The binder covers the strand that ends its target, an ABM domain-containing protein from Pseudomonadota, together with a neighbouring helical surface. The site mixes charged side chains and accessible backbone with aromatic and aliphatic patches.

Target sequence: MAKVFLDGYIDVTEDRLEAVKAALPEHIALTRAEPGCLSFNVEACPTVAGRFLVSEVFVDKASFDAHQQRTKASNWFTVTQGITRDYTIRA

Starting minibinder, 69 residues: SEEEYAGLSEKEKIRIVRERFKELKKIAAEMTLEEAIEGLEEIKAVLGKNRTPKEQKLFNEVKNFFFIQ

Co-folded model of the target and the binder:
Amino acid sequence: MAKVFLDGYIDVTEDRLEAVKAALPEHIALTRAEPGCLSFNVEACPTVAGRFLVSEVFVDKASFDAHQQRTKASNWFTVTQGITRDYTIRA
Amino acid sequence: SEEEYAGLSEKEKIRIVRERFKELKKIAAEMTLEEAIEGLEEIKAVLGKNRTPKEQKLFNEVKNFFFIQ
Repeated sequence: MAKVFLDGYIDVTEDRLEAVKAALPEHIALTRAEPGCLSFNVEACPTVAGRFLVSEVFVDKASFDAHQQRTKASNWFTVTQGITRDYTIRA
Repeated sequence: SEEEYAGLSEKEKIRIVRERFKELKKIAAEMTLEEAIEGLEEIKAVLGKNRTPKEQKLFNEVKNFFFIQ
């Protein structure tokens, strides 16, 4: 079973930034606690305002899918629905 | 590839992407990860890297449907 890598970014408009920053620590903690999460990093981009750089590694496709399902049922999904995102997945 | 679509207008690119997105939504529950990645790459190839604001909005809609961080 091949690892799944997701790398990219999200861009958060100024009006949503406080809510996203407030929700982010719990989202990171819950994601890192998922059995198949090998790495999960979300960091503010030093050069683009409102941009967060995202790097994720999951042990297999099932774990990546489980992350997607849990995340879509989470407060993080509500807070970030419809934001600009761009990513590449390697599996 | 991106070259295949480079000569198309914004309107034509949006039409192509909306049709493919509609098709992908119909089968989304049964898609494997590999199929989803392939579908995303097809849409990315149609829109290219130098997307207009309308194309970018559609791309965001597609990205939000498929996967979130």

All structures and effects on binding here are computational predictions, not measurements. Each design modifies the best binder so far, called the incumbent, and is compared with it.

## Design 1: position 63

Changing lysine 63 to leucine, in the binder's third helix, is predicted to strengthen binding. Lysine forms a salt bridge with target Asp86 and hydrogen-bonds to Tyr87; leucine instead rests against both and Arg85. Binder Lys44 takes over the salt bridge, which may let position 63 bury nonpolar surface at little cost. This design becomes the incumbent.

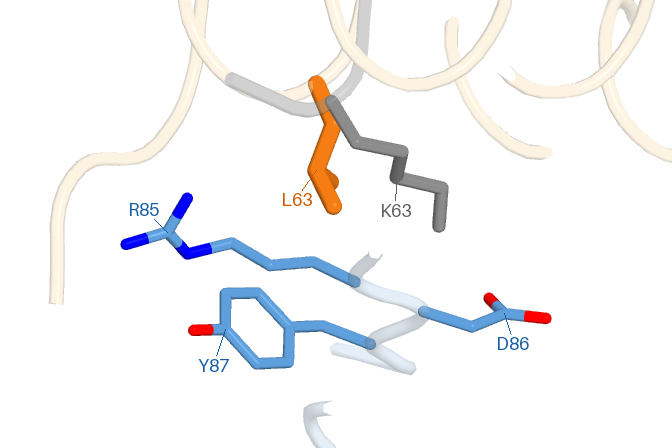
Lysine 63 (gray) to leucine (orange), with target Arg85, Asp86 and Tyr87 in blue. The close-ups each come from a single predicted structure, whose polar contacts are dashed; the discussion ignores those that don't recur across predictions.

## Design 2: position 60

In the same helix, asparagine 60 to valine is predicted to weaken binding. Valine still touches target Thr84 but cannot make asparagine's hydrogen bond to the Arg85 backbone, the likely cost. Asparagine stays.

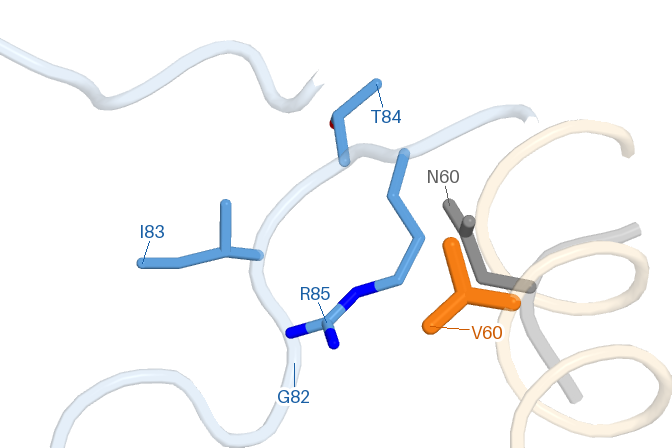
Asparagine 60 to valine, beside target Thr84 and Arg85.

## Design 3: positions 59 and 60

Together, phenylalanine 59 to tyrosine and asparagine 60 to aspartate are predicted to weaken binding greatly. Tyrosine adds a hydrogen bond to target Asp86, while aspartate keeps the bond to the Arg85 backbone but loses contact with Thr84. Extra negative charge near Asp86 may be unfavorable, though neither substitution can be blamed alone. Both are dropped.

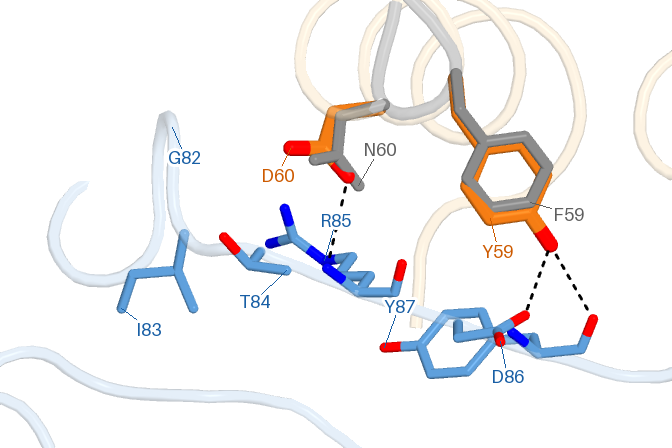
Phenylalanine 59 to tyrosine and asparagine 60 to aspartate, along target Gly82 through Tyr87.

## Design 4: positions 44 and 68

Together, lysine 44 to arginine and isoleucine 68 to proline are predicted to strengthen binding greatly. Arginine, in the second helix, preserves lysine's links to target Asp86 and the Tyr87 backbone, though not to Thr88. Proline, in the binder's tail, stays against target Lys72 and Phe77, leaves Thr71, and trades a backbone hydrogen bond to Gln68 for packing. Its ring may steady the tail, but the two contributions cannot be separated. Both carry forward.

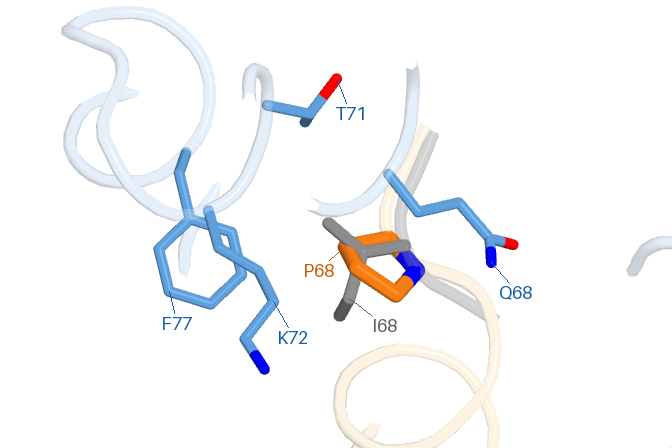
Isoleucine 68 to proline, among target Gln68, Thr71, Lys72 and Phe77.

## Design 5: positions 34 and 37

With glutamate 34 to histidine and isoleucine 37 to phenylalanine, both in the second helix, binding is predicted to weaken sharply. Histidine gives up the salt bridge to target Lys61, and phenylalanine meets Ile89 as isoleucine does. Lost charge pairing, added bulk or both could be responsible. The incumbent stands.

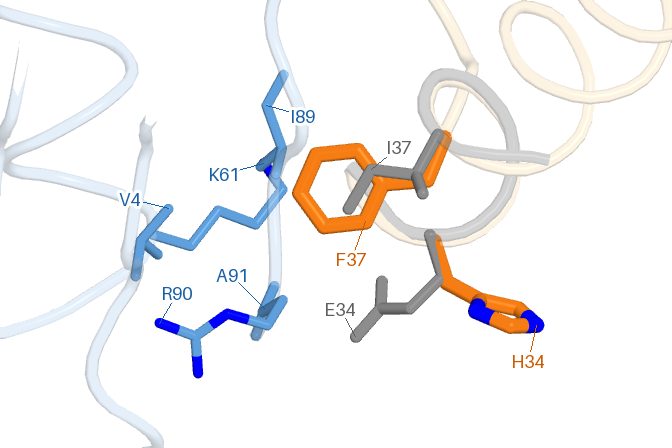
Glutamate 34 to histidine and isoleucine 37 to phenylalanine, near target Lys61 and Ile89.

## Design 6: position 64

The third-helix substitution asparagine 64 to leucine is predicted to strengthen binding. Asparagine touches target Phe77 and hydrogen-bonds to Arg85, whereas leucine nestles against both. An aromatic ring and arginine's hydrocarbon stem plausibly suit a nonpolar partner. Leucine joins the incumbent.

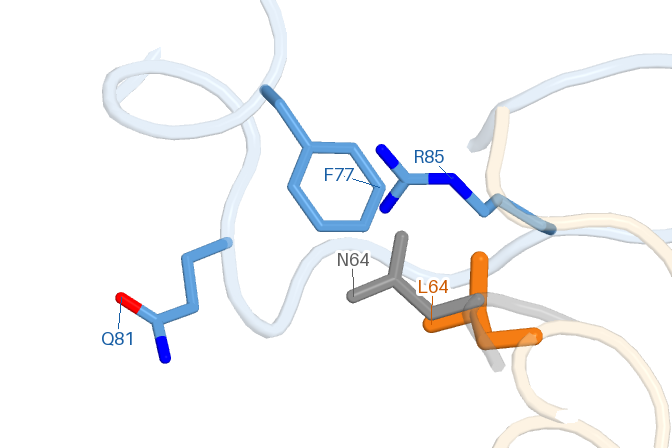
Asparagine 64 to leucine, with target Phe77, Gln81 and Arg85.

## Design 7: position 59

Phenylalanine 59 to lysine is predicted to weaken binding substantially. Lysine replaces the ring's packing against target Asp86 with a salt bridge, but binder Arg44 loses its own bridge to that aspartate. The new charge appears to compete with an existing partner, and it is not kept.

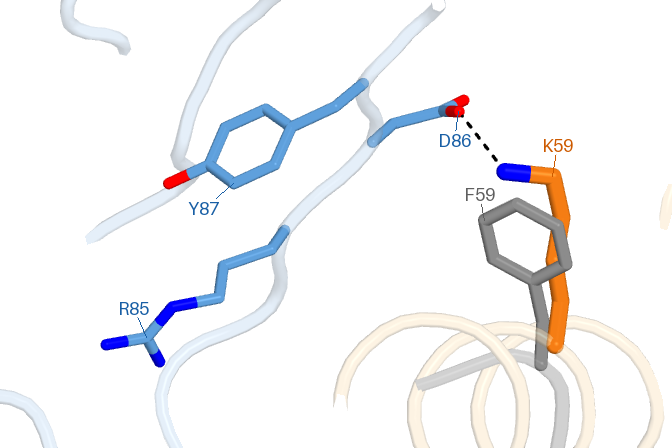
Phenylalanine 59 to lysine, facing target Arg85, Asp86 and Tyr87.

## Design 8: positions 37 and 69

Pairing isoleucine 37 to tryptophan with glutamine 69 to asparagine is predicted to weaken binding greatly. Tryptophan keeps target Ile89 but exchanges Arg90 for Thr88. At the binder's tip, the shorter asparagine retains a hydrogen bond to target Glu56, while those to His67, Gln68, Arg85 and Tyr87 disappear. Either excess bulk or reduced reach could matter, and neither substitution is retained.

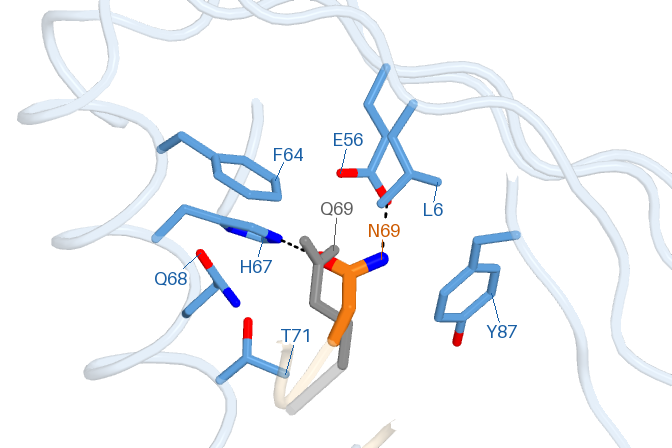
Glutamine 69 to asparagine, among target Leu6, Glu56, His67, Gln68 and Tyr87.

## Design 9: position 33

Leucine 33 to valine, in the second helix, is predicted to leave binding about the same. Leucine reaches target Val4, Lys61, Phe64 and Ala91; valine reaches only Lys61. The lost contacts apparently contribute little, but without a gain the incumbent remains.

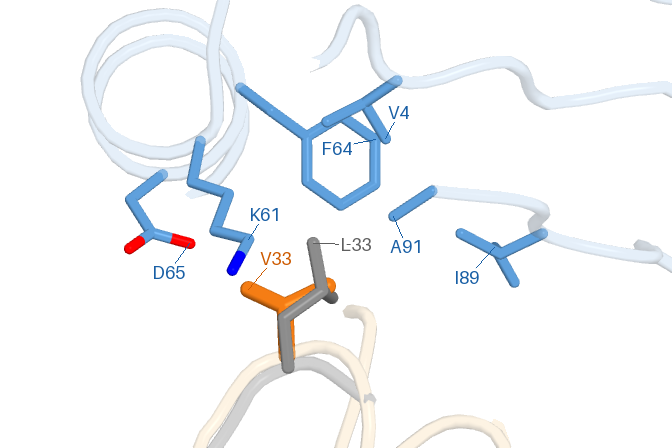
Leucine 33 to valine, with target Val4, Lys61, Phe64 and Ala91.

## Design 10: position 59

On changing phenylalanine 59 to leucine, binding is predicted to weaken. Both side chains lie against target Asp86, so that contact does not explain the difference, although binder Arg44 loses its hydrogen bond to target Thr88. Phenylalanine stays.

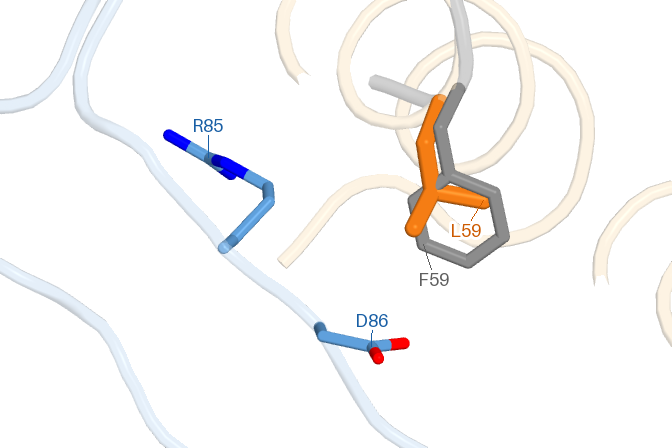
Phenylalanine 59 to leucine, next to target Arg85 and Asp86.

## Design 11: position 63

Leucine 63 to glycine is predicted to weaken binding. Without a side chain, the position no longer meets target Arg85 and Tyr87, and glycine's flexibility may also loosen the helix. The incumbent keeps leucine.

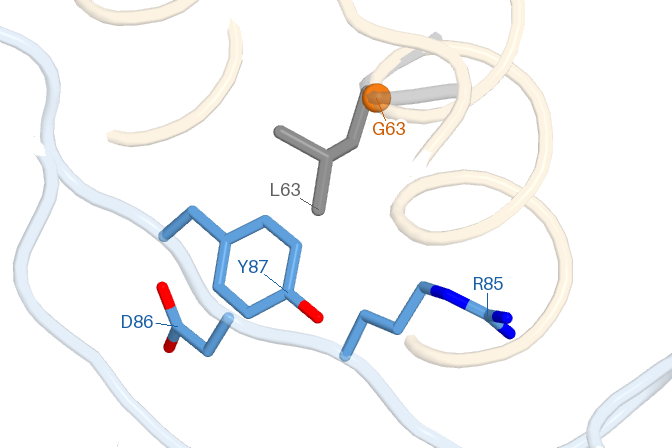
Leucine 63 to glycine, opposite target Arg85, Asp86 and Tyr87.

## Design 12: position 67

In the binder's tail, phenylalanine 67 to leucine is predicted to weaken binding severely. The ring spans target Phe64, Gln68 and Ile89, while leucine misses Gln68. A broad aromatic side chain probably fills this space between helix and strand better, and phenylalanine is retained.

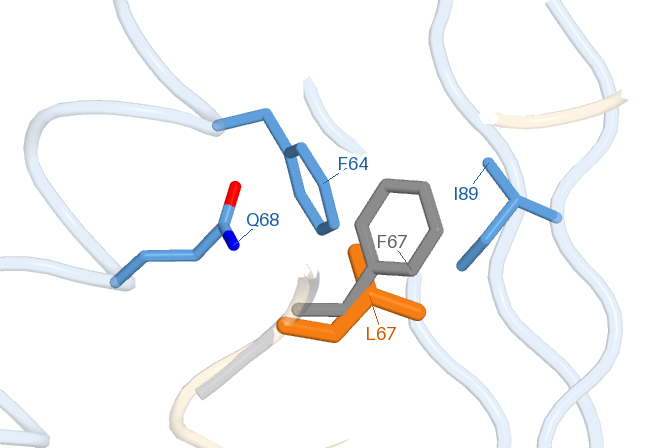
Phenylalanine 67 to leucine, amid target Phe64, Gln68 and Ile89.

## Design 13: position 37

Taking isoleucine 37 to tyrosine is predicted to weaken binding by a wide margin. Tyrosine touches target Ile89 but loses Arg90, and binder Leu33 parts from target Ala91. The larger ring may push the strand's end away. The incumbent is unchanged.

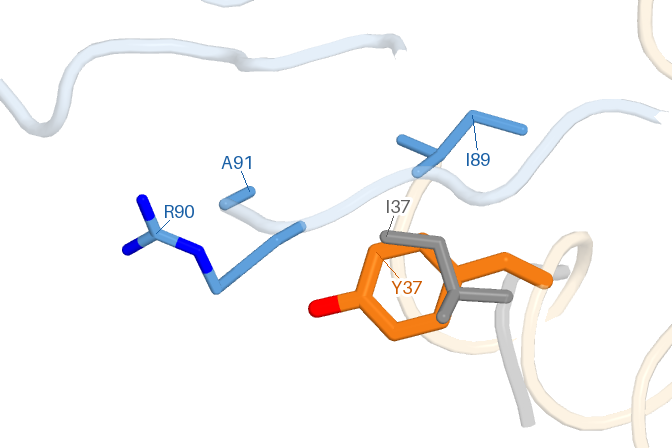
Isoleucine 37 to tyrosine, alongside target Ile89, Arg90 and Ala91.

## Design 14: position 63

With leucine 63 to glutamate, binding is predicted to weaken. Glutamate maintains contact with target Arg85 and Tyr87 and adds a hydrogen bond to the latter's backbone, but it brings negative charge close to Asp86. Repulsion probably outweighs the new bond, and leucine remains.

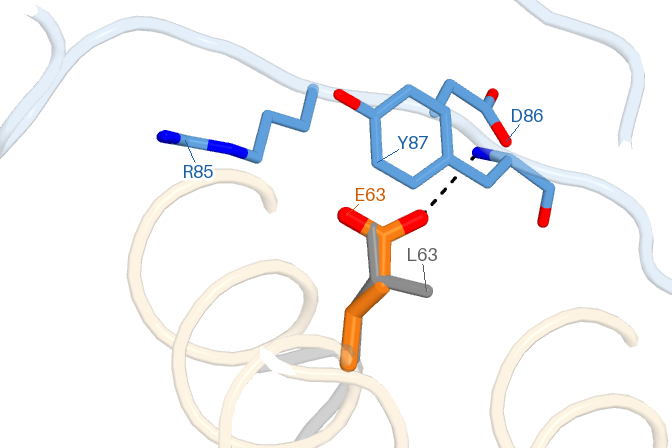
Leucine 63 to glutamate, near target Arg85, Asp86 and Tyr87.

## Design 15: position 33

Leucine 33 to methionine is predicted to make little difference to binding. The flexible, similarly nonpolar methionine covers target Val4, Lys61 and Phe64, missing only Ala91. It does not displace the incumbent.

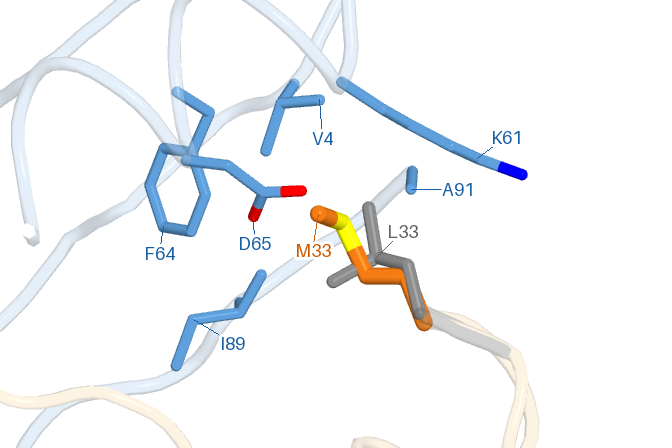
Leucine 33 to methionine, beside target Val4, Lys61, Phe64 and Ala91.

## Design 16: position 33

Changing leucine 33 to tryptophan is predicted to weaken binding. Tryptophan trades target Ala91 for Ile89, while binder Ile37 loses target Arg90 and binder Gln69 loses target His67. The bulky ring may shift how the binder sits, and it is not adopted.

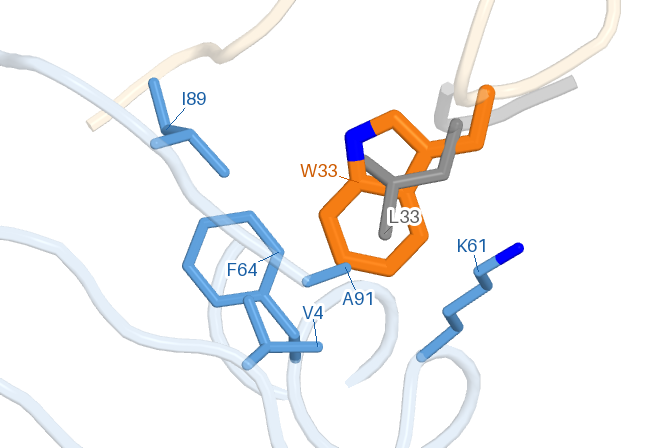
Leucine 33 to tryptophan, with target Val4, Lys61, Phe64, Ile89 and Ala91.

## What this target wants

The best overall is design 6, which carries Arg44, Leu63, Leu64 and Pro68 and is predicted to bind far more strongly than the start.

Final sequence: SEEEYAGLSEKEKIRIVRERFKELKKIAAEMTLEEAIEGLEEIRAVLGKNRTPKEQKLFNEVLLFFFPQ

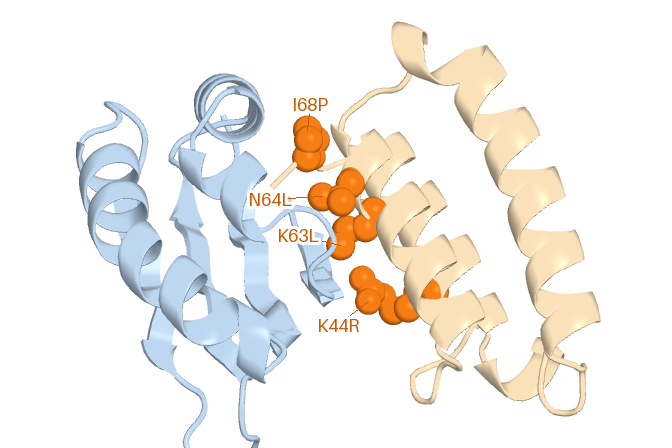
The final complex, with the target pale blue, the binder pale orange and side chains that differ from the start as orange spheres.

The predictions favor nonpolar binder side chains at the heart of the interface: leucines at 63 and 64 against target Phe77, Arg85 and Tyr87, and phenylalanine at 67 against target Phe64, Gln68 and Ile89. They also favor phenylalanine at binder position 59 and isoleucine at 37, while 33 accepts nonpolar residues of moderate size.

Around these, the favored binder pairs Arg44 and Arg51 with target Asp86 and offers Asn60 to the strand's backbone. Support for its Arg44, Pro68, Glu34 and Gln69 comes only from paired substitutions. The predictions argue against aromatic bulk at binder position 37, tryptophan at 33, shrinking 63 or 67, acidic residues near target Asp86, and a lysine at 59 that may compete for that aspartate.